# Shaping a nanobody against Immunity protein 35

A tyrosine on a strand, followed directly by two loop arginines, marks this site on Immunity protein 35 from Pseudonocardiaceae. Nearby lies a helix bearing valine, leucine and isoleucine. The binder is a nanobody with three binding loops, CDR1 to CDR3.

Target sequence: MTCSDDHPSANGHAPATPDPELLNELAAIAHEDRPRLFAIYGTYRRDPHAPVLGWGIEFPTGGTLYRSAYDRAIHSADSAERVLEVHSLIGHVQLAWLDT

Starting nanobody: EVQLVESGGGLVQPGGSLRLSCAASGRTDSIDAMAWFRQAPGQEREFVAGISWDDDNTLYADSVRGRFTNSRDNSKNTLYLQMNSLRAEDTAVYYCAALNFGGHVSLDLEKAVIYWGQGTLVTVSS

The predicted pose of the binder on its target:
């Protein structure tokens, strides 16, 4: 039982294919170590009609990115708890984790 | 305009305590919060502790949490920093600061400072 060899000669010039076992491991790590999505919401202490609202992601290995609904800048912080603490200085705010 | 006057710095042994004061005067209607920053020689200035202008909501740097306490007297124009269990690494010039966030919060708290005090030196040494 021999079929014609239909593989082209790969004199080291064919592109390498990804290692399937490594890809499976990386996919599992990407899922397990995915960042968590959160929101900060509330109002300013000095103006209870002025909103505080924004969203961020917290990485399990450390670090957080945060963006206010009212500003295009993306900020970094050590944690979502730190983002909450800073906003609580001037607002009545809560943190909600948005992932299930 | 606001004037901030710090006092209470000095020399103290490790494990000792100091209380810093910051008296604020002038027009305070633009102040959202008051804070302490510190700068050791050769280091960048760093946030230490903050307190809301209108209530007792506080924020601390991790390096001082549990050792330092912000408070105000009933007039709300004098800020205190009680520093306990002092360590050599707490040696710095301590600055009182008035913060205004301009309608949204910066996570870089120094960018919100609108007035600085002149600083008071704290030295922790045996």
């Amino acid at each position: 039982m021999t079929c014609s060899d239909d593989h082209p000669s790969a004199n080291g010039h064919a592109p390498a294919t990804p290692d399937p076992e490594l890809l499976n491991e990386l996919a599992a790590i990407a899922h397990e170590d995915r960042p968590r999505l959160f929101a900060i919401y509330g109002t300013y202490r000095r103006d209870p009609h002025a909103p505080v609202l924004g969203w961020g992601i917290e990485f399990p290995t450390g670090g957080t990115l945060y963006r206010s609904a009212y500003d295009r800048a993306i900020h970094s912080a050590d944690s979502a708890e730190r983002v909450l603490e800073v906003h609580s200085l001037i607002g009545h705010v809560q943190l909600a984790w948005l992932d299930t | 305009e606001v004037q901030l006057v710090e006092s209470g710095g000095g020399l103290v042994q490790p494990g000792g305590s100091l209380r810093l004061s910051c008296a604020a005067s002038g027009r305070t209607d633009s102040i959202d919060a008051m804070a302490w920053f510190r700068q050791a020689p050769g280091q960048e200035r760093e946030f230490v502790a903050g307190i809301s202008w209108d209530d007792d909501n506080t924020l601390y740097a991790d390096s001082v949490r549990g050792r330092f306490t912000n408070s105000r007297d009933n007039s709300k124009n004098t800020l205190y920093l009680q520093m306990n269990s002092l360590r050599a690494e707490d040696t710095a010039v301590y600055y009182c600061a008035a913060l205004n966030f301009g309608g949204h919060v910066s996570l870089d708290l120094e960018k919100a400072v609108i007035y600085w005090g002149q600083g008071t030196l704290v030295t922790v040494s045996s």

Every structure and binding outcome here comes from prediction rather than experiment. Numbering is sequential along each chain, not by an antibody scheme. Replacements are always in the nanobody, and each mutant is compared with the parent sequence, the best design so far.

At the start, the nanobody's D32, D54 and D55 pair with the target's arginines, R45 and R46. Its L59, F101, V105 and L107 rest on the target helix spanning R82 to I90.

## D54F, G103H, H104G and V105G

What follows from a phenylalanine in CDR2 and a rearranged CDR3? Predicted binding is about the same, so the parent sequence stays. F54 trades a salt bridge with the target's R46 for packing on both arginines. G105 gives up valine's contacts with the target's H87 and I90. H103 loses a backbone hydrogen bond to the target's Y44, while G104 keeps one and G102 gains one. Gains and losses may cancel.

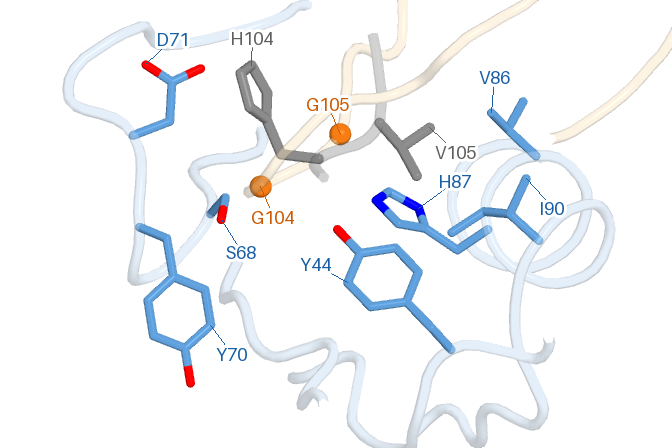
V105G and H104G near the target's Y44, H87 and I90, with old side chains gray, new ones orange and target residues blue. Dashes in these pictures mark polar contacts in a single prediction; only those that persist from model to model count as bonds in the text.

## I31Q, D32F, D55W and V105W

How do a glutamine and three aromatic residues fare across the loops? The mutant ranks worse. The model cannot place it reliably, so its contacts are unknown. Removing D32 and D55 eliminates salt bridges to the target's R46 and R45, and tryptophan may be too large for valine's place against the helix.

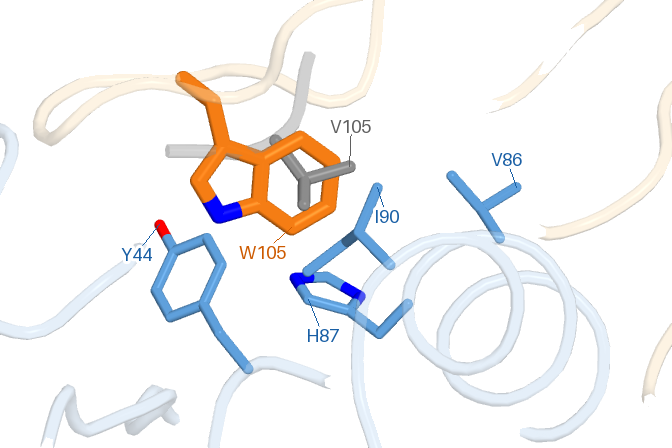
V105W with the target's Y44, V86, H87 and I90.

## D54F, G102A, V105G and L107V

What if D54F and V105G return with different CDR3 partners? This mutant is predicted to bind better and becomes the parent sequence. F54 lies against the target's R45, R46 and I90, and arginine's long chain and flat tip suit an aromatic neighbor. V107 packs on the target's Y66, H75 and V83, where leucine met H75 and V86, and the nanobody's F101 now reaches V86. A102 makes no lasting contact. Since D54F and V105G brought no net gain earlier, the surrounding CDR3 sequence probably matters.

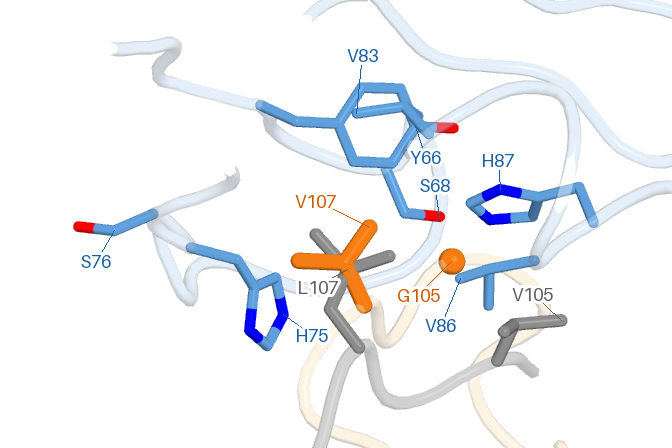
L107V and V105G among the target's Y66, H75, V83 and V86.

## S30V, D32G, N57V and D108R

Can all three loops accept replacements at polar positions? Predicted binding is far weaker, and no dependable structure emerges. In the parent sequence, D32 forms a salt bridge with the target's R46, hydrogen bonds to Y44 and packs on I90, while N57 bonds to the backbone of the target's S88. Glycine and valine cannot supply those side-chain bonds, a plausible cause.

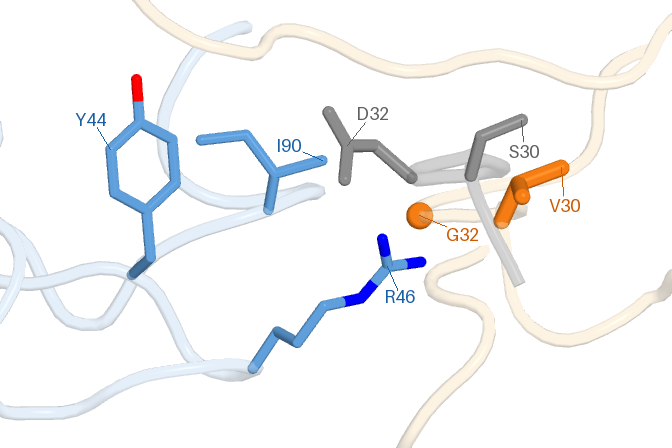
D32G and S30V beside the target's Y44, R46 and I90.

## I51D, D55Y and D108Q

What happens when CDR2 gains one acid and loses another, and CDR3 takes a glutamine? The design is less likely to bind, by the model. Y55 spreads over the target's R45, I90, G91 and H92 but forfeits the salt bridge to R45, and F54 slips off R46. Added packing may not repay the lost charge pair. Positions 51 and 108 make little or no contact either way.

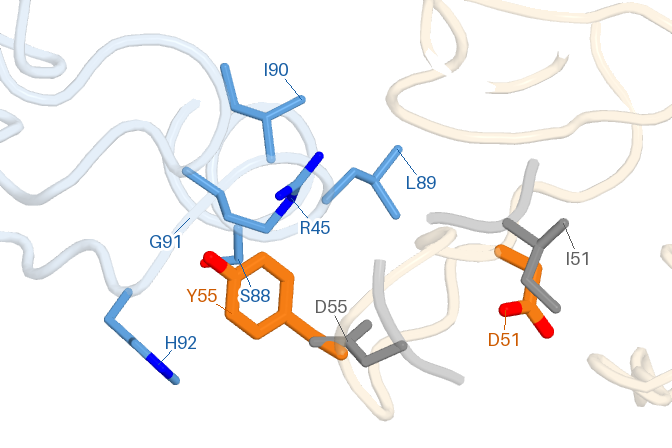
D55Y and I51D near the target's R45, L89, I90 and H92.

## D55T, T58N and G105N

How do neutral polar residues do in CDR2 and CDR3? They yield a mutant expected to be a weaker binder. N105 adds a hydrogen bond to the target's S68, which glycine only grazed. However, T55 cannot form the salt bridge to the target's R45, which may cost more. Position 58 loses a faint contact with the target's L89.

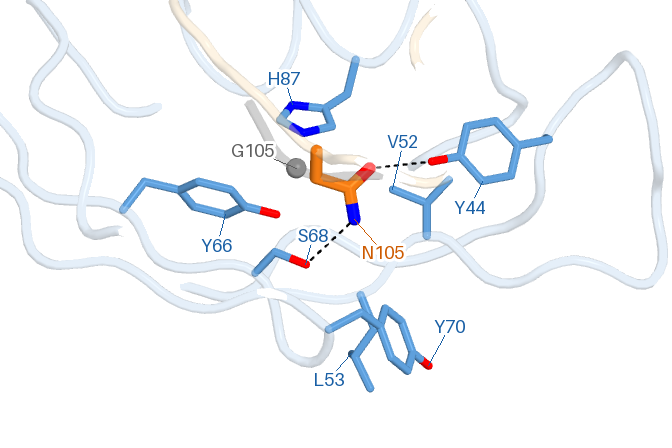
G105N with the target's Y66, S68 and H87.

## S30K, D32A, I51R and L59Y

What do two basic residues, an alanine and a tyrosine bring to CDR1 and CDR2? The mutant ranks far worse, with its placement uncertain. Alanine removes D32's bonds, and the added positive charge may be unwelcome near the target's arginines. Tyrosine could also disturb L59's fit against the target's R82, E85, V86 and L89.

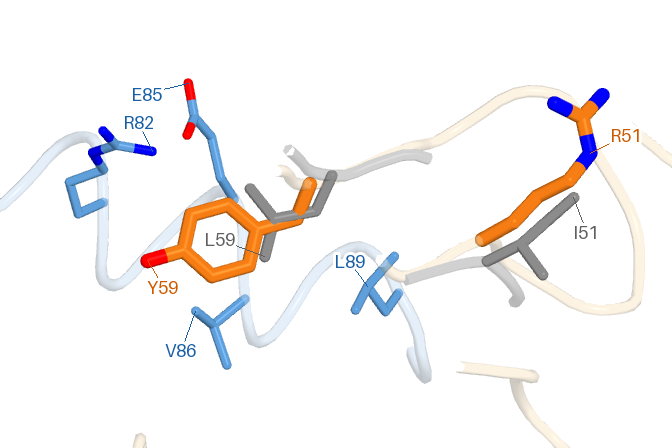
L59Y and I51R by the target's R82, E85, V86 and L89.

## I31S, D32S, G103E and V107I

Where do two CDR1 serines and two larger CDR3 residues lead? The design is far less likely to bind, by the model, which finds no convincing arrangement. Serine lacks the charge that D32 offers the target's R46. E103 may sit poorly near the target's acidic D71, and I107 may crowd valine's niche, though no single cause stands out.

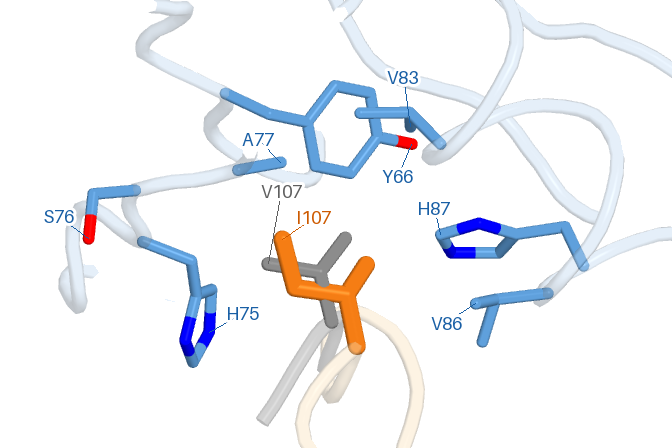
V107I among the target's Y66, H75 and V83.

## A33L, H104Y and V107S

Is there room for bulk at 33 in CDR1 and 104 in CDR3, with serine at 107? Predicted binding is much weaker, and the complex is too uncertain to read. Serine removes the nonpolar surface that V107 sets against the target's Y66, H75 and V83. The larger residues could clash where A33 skims the target's L89 and H104 meets Y44 and Y70.

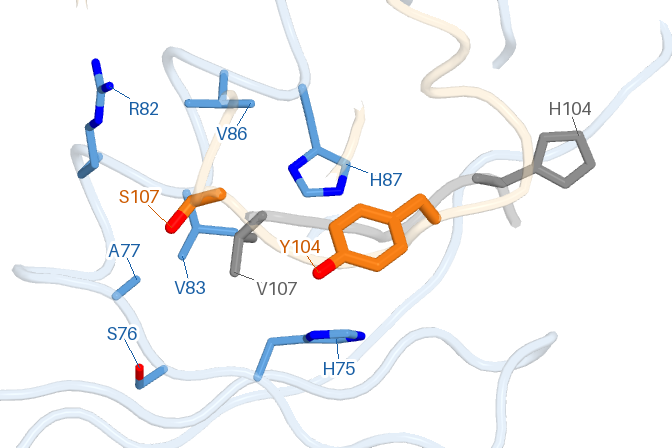
V107S and H104Y, shown with the target's H75, V83 and V86.

## S52N, N100L, G103R and L109A

How does one CDR2 replacement combine with three in CDR3? The result ranks far worse, without a trustworthy structure. S52 had packed on the target's L89 and bonded to its backbone, a close fit that asparagine may spoil. The other three positions had only glancing contacts, so effects on loop shape are also possible.

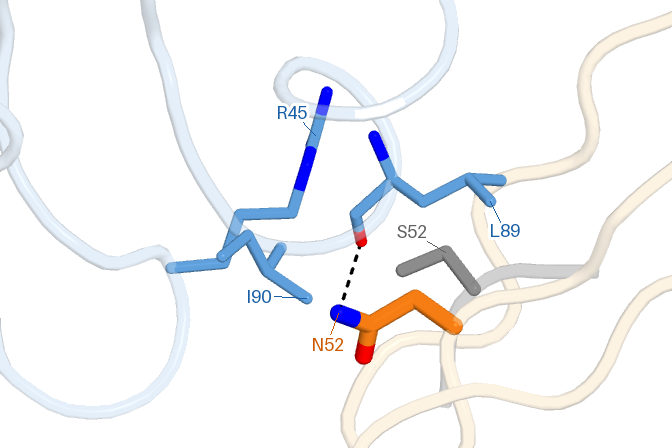
S52N next to the target's R45, L89 and I90.

## G50A, D55E and S106T

What does one extra carbon at each of three positions do? Predicted binding is stronger, and all three replacements enter the parent sequence. The nanobody's A50, at the base of CDR2, packs on the target's L89, which glycine only brushed. E55 keeps the salt bridge to the target's R45 and adds packing against it. T106 in CDR3 remains peripheral, while H104 gains contact with the target's own A50. Filling small gaps while preserving charge probably helps.

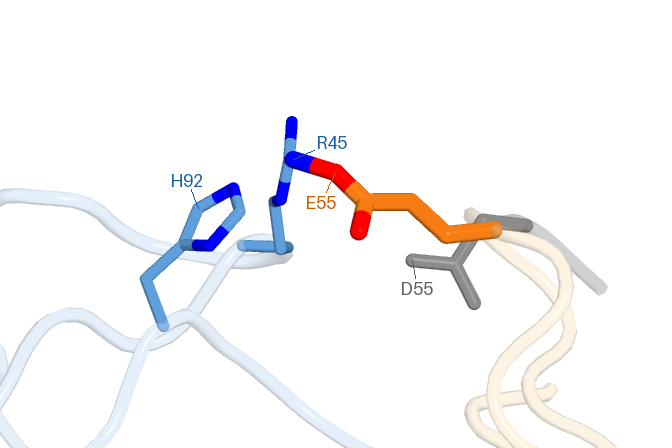
D55E with the target's R45 and H92.

## D32E, A33G, I51S and E55D

Can the CDR1 and CDR2 acids trade lengths while two other residues shrink? The mutant is predicted to bind worse. E32 still hydrogen bonds to the target's Y44 but loses the salt bridge to R46, suggesting that reach matters as well as charge. D55 keeps its pairing with the target's R45, and positions 33 and 51 contribute little direct contact. N57's bond to the target's S88 also disappears.

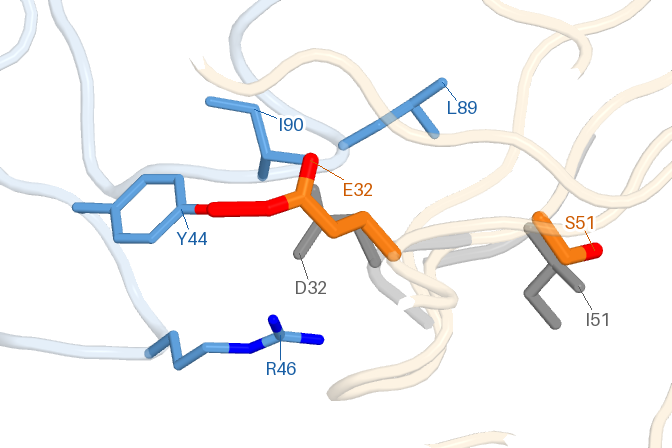
D32E and I51S near the target's Y44, R46 and L89.

## E55D, G105D and T106V

How does the shorter CDR2 acid fare with aspartate and valine in CDR3? This combination ranks worse. D105 gains a hydrogen bond to the target's S68 and packing on H87, while V106 stays marginal. D55 retains its salt bridge but stops packing on the target's R45. D32 and N57 lose bonds to the target's Y44 and S88, so the local gain may come with a poorer overall fit.

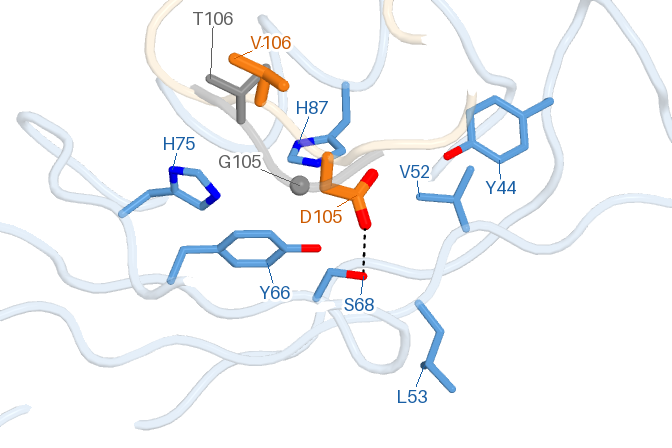
G105D and T106V beside the target's S68, H75 and H87.

## I51F, F54Y and F101L

What comes of exchanging large side chains in CDR2 and CDR3? The model expects a weaker binder. L101 keeps the target's I90 and gains a backbone bond to Y44, but loses V86. Y54 packs on the target's R46 without R45, and F51 hardly reaches the target. CDR1 also loses three backbone bonds to R46. The original phenylalanines may span their neighbors better.

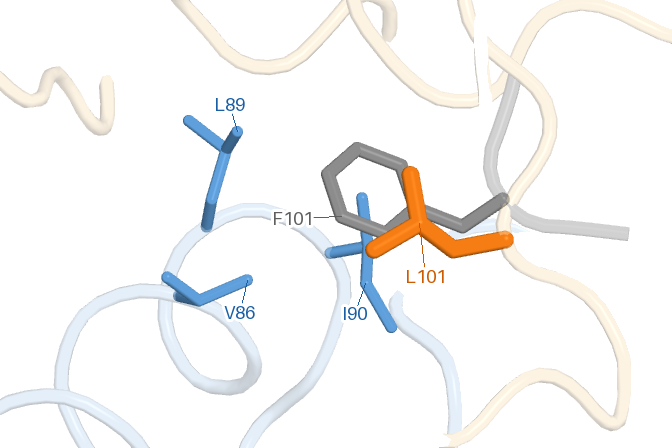
F101L with the target's V86, L89 and I90.

## G103F, H104G, T106N and K111E

What if CDR3 carries its ring one position earlier, with two further replacements along the loop? The mutant ranks better and takes over as the parent sequence. F103 packs on the target's Y44, A50, P51 and Y70, with backbone bonds to Y44 and S68, where glycine made only light contact. G104 surrenders histidine's packing, perhaps making room, and F101 now reaches Y44 too. N106 and E111 merely skim the target. The aromatic cluster plausibly outweighs CDR1's lost backbone bonds to R46, although F103 is not tried alone.

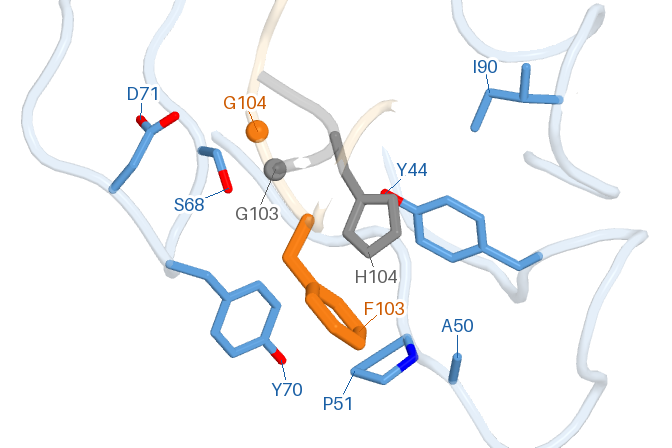
G103F and H104G against the target's Y44, A50, P51 and Y70.

## I31V, L59M, F103M and N106G

How do methionines in CDR2 and CDR3 behave alongside two smaller residues? The design is predicted to bind far worse. Of phenylalanine's target partners, M103 keeps only Y70, and F101 loses Y44 and V86. M59 preserves leucine's helix contacts, and positions 31 and 106 remain marginal. A flexible chain seems a poor substitute for the flat ring at 103.

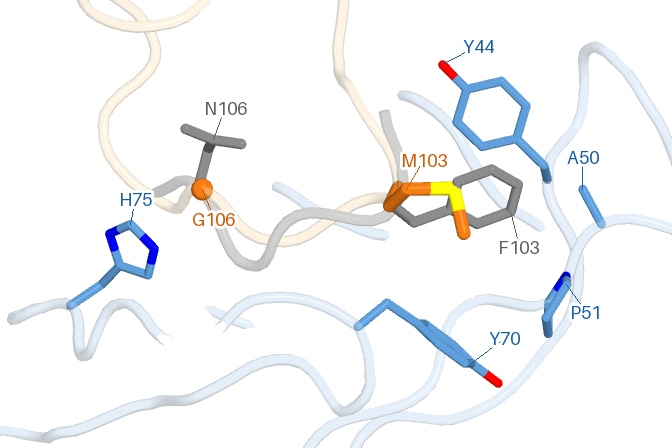
F103M and N106G with the target's Y44, P51, Y70 and H75.

## S52A, F54L, L59Y and G104D

What results from three CDR2 replacements and an acid in CDR3? Predicted binding is weaker. The nanobody shifts on the target. A52 lacks the hydroxyl that bonded to the backbone of the target's L89, and L54 leaves both arginines. Y59 adds packing on L89 and D104 gains a backbone bond to the target's Y44, apparently too little to compensate.

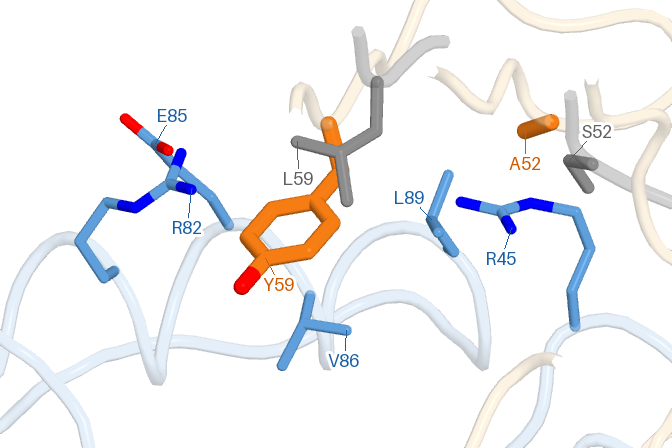
L59Y and S52A near the target's R45, V86 and L89.

## E55Q, F101M, G104A and V107L

How do an amide in CDR2 and three nonpolar CDR3 replacements fare? This is expected to be a much weaker binder. Q55 bonds to the target's backbone at S88 and G91 but cannot form the salt bridge to R45. M101 loses the target's Y44, V86 and H87, keeping I90 and adding L89. L107 moves from the target's A77 to H75, V83 and V86, while A104 changes little. The missing charge and ring are likely contributors.

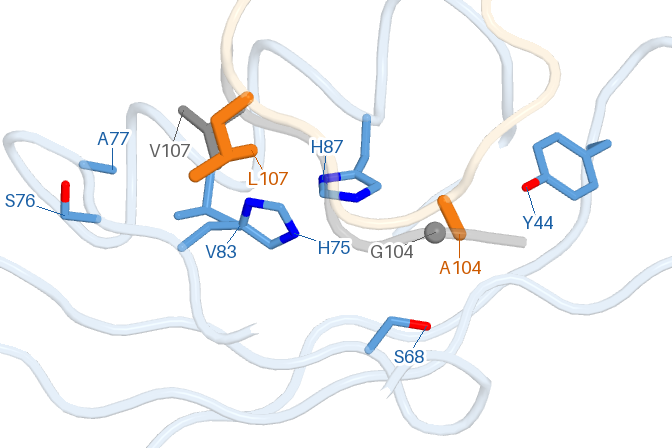
V107L and G104A with the target's Y44, H75, A77 and V83.

## F54I, G104R and G105D

Can two CDR3 glycines take charges while CDR2 takes an isoleucine? The mutant ranks far worse. I54 keeps the target's R46 but loses R45. R104 gains a backbone bond to the target's Y44, and D105 packs on S68 but sits near the like-charged D71. D32 and F101 both stop packing on Y44, suggesting that the glycines help the loop settle.

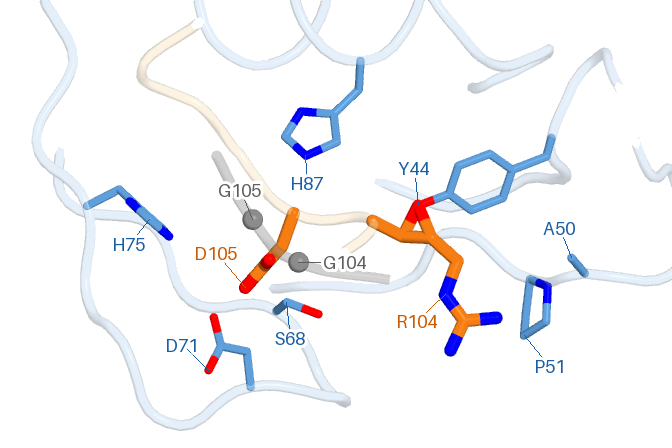
G104R and G105D beside the target's Y44, S68 and D71.

## The overall best design

The mutant made with G103F, H104G, T106N and K111E is the best overall. It also inherits G50A, D54F, D55E, G102A, V105G and L107V. It ranks far better than the start, with moderate confidence in its predicted interface.

Final nanobody: EVQLVESGGGLVQPGGSLRLSCAASGRTDSIDAMAWFRQAPGQEREFVAAISWFEDNTLYADSVRGRFTNSRDNSKNTLYLQMNSLRAEDTAVYYCAALNFAFGGNVDLEEAVIYWGQGTLVTVSS

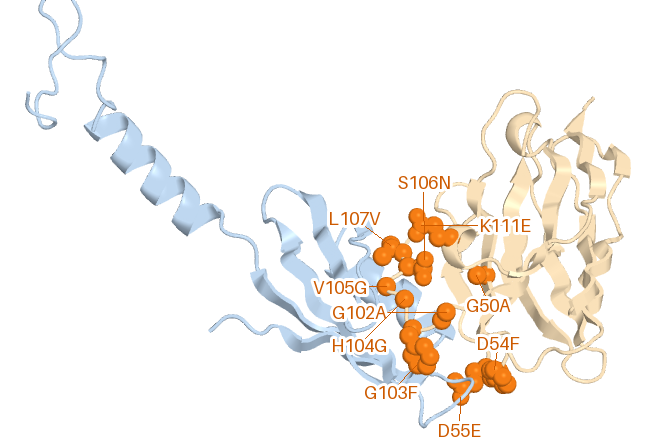
The final complex, with the target pale blue, the nanobody pale orange and side chains that differ from the start as orange spheres.

## What this target wants

Because the replacements come in groups, preferences at single positions are inferences. At the target's R45 and R46, the predictions favor aspartate at nanobody position 32, glutamate at 55 and phenylalanine at 54, with N57 adding a hydrogen bond. Around the target's Y44, they favor phenylalanines at 101 and 103, followed by glycines at 104 and 105.

Along the target's helix, they favor small residues against L89: alanines at 33 and 50, and serine at 52 to bond to its backbone. Leucines at 59 and 109 cover more of the helix, and a compact valine at 107 meets the neighboring strand.

The predictions argue against removing the acids at 32 and 55, exchanging the phenylalanines for aliphatic side chains, or putting bulk or charge at 105. An added contact often fails to improve the ranking when a salt bridge or aromatic packing is lost with it.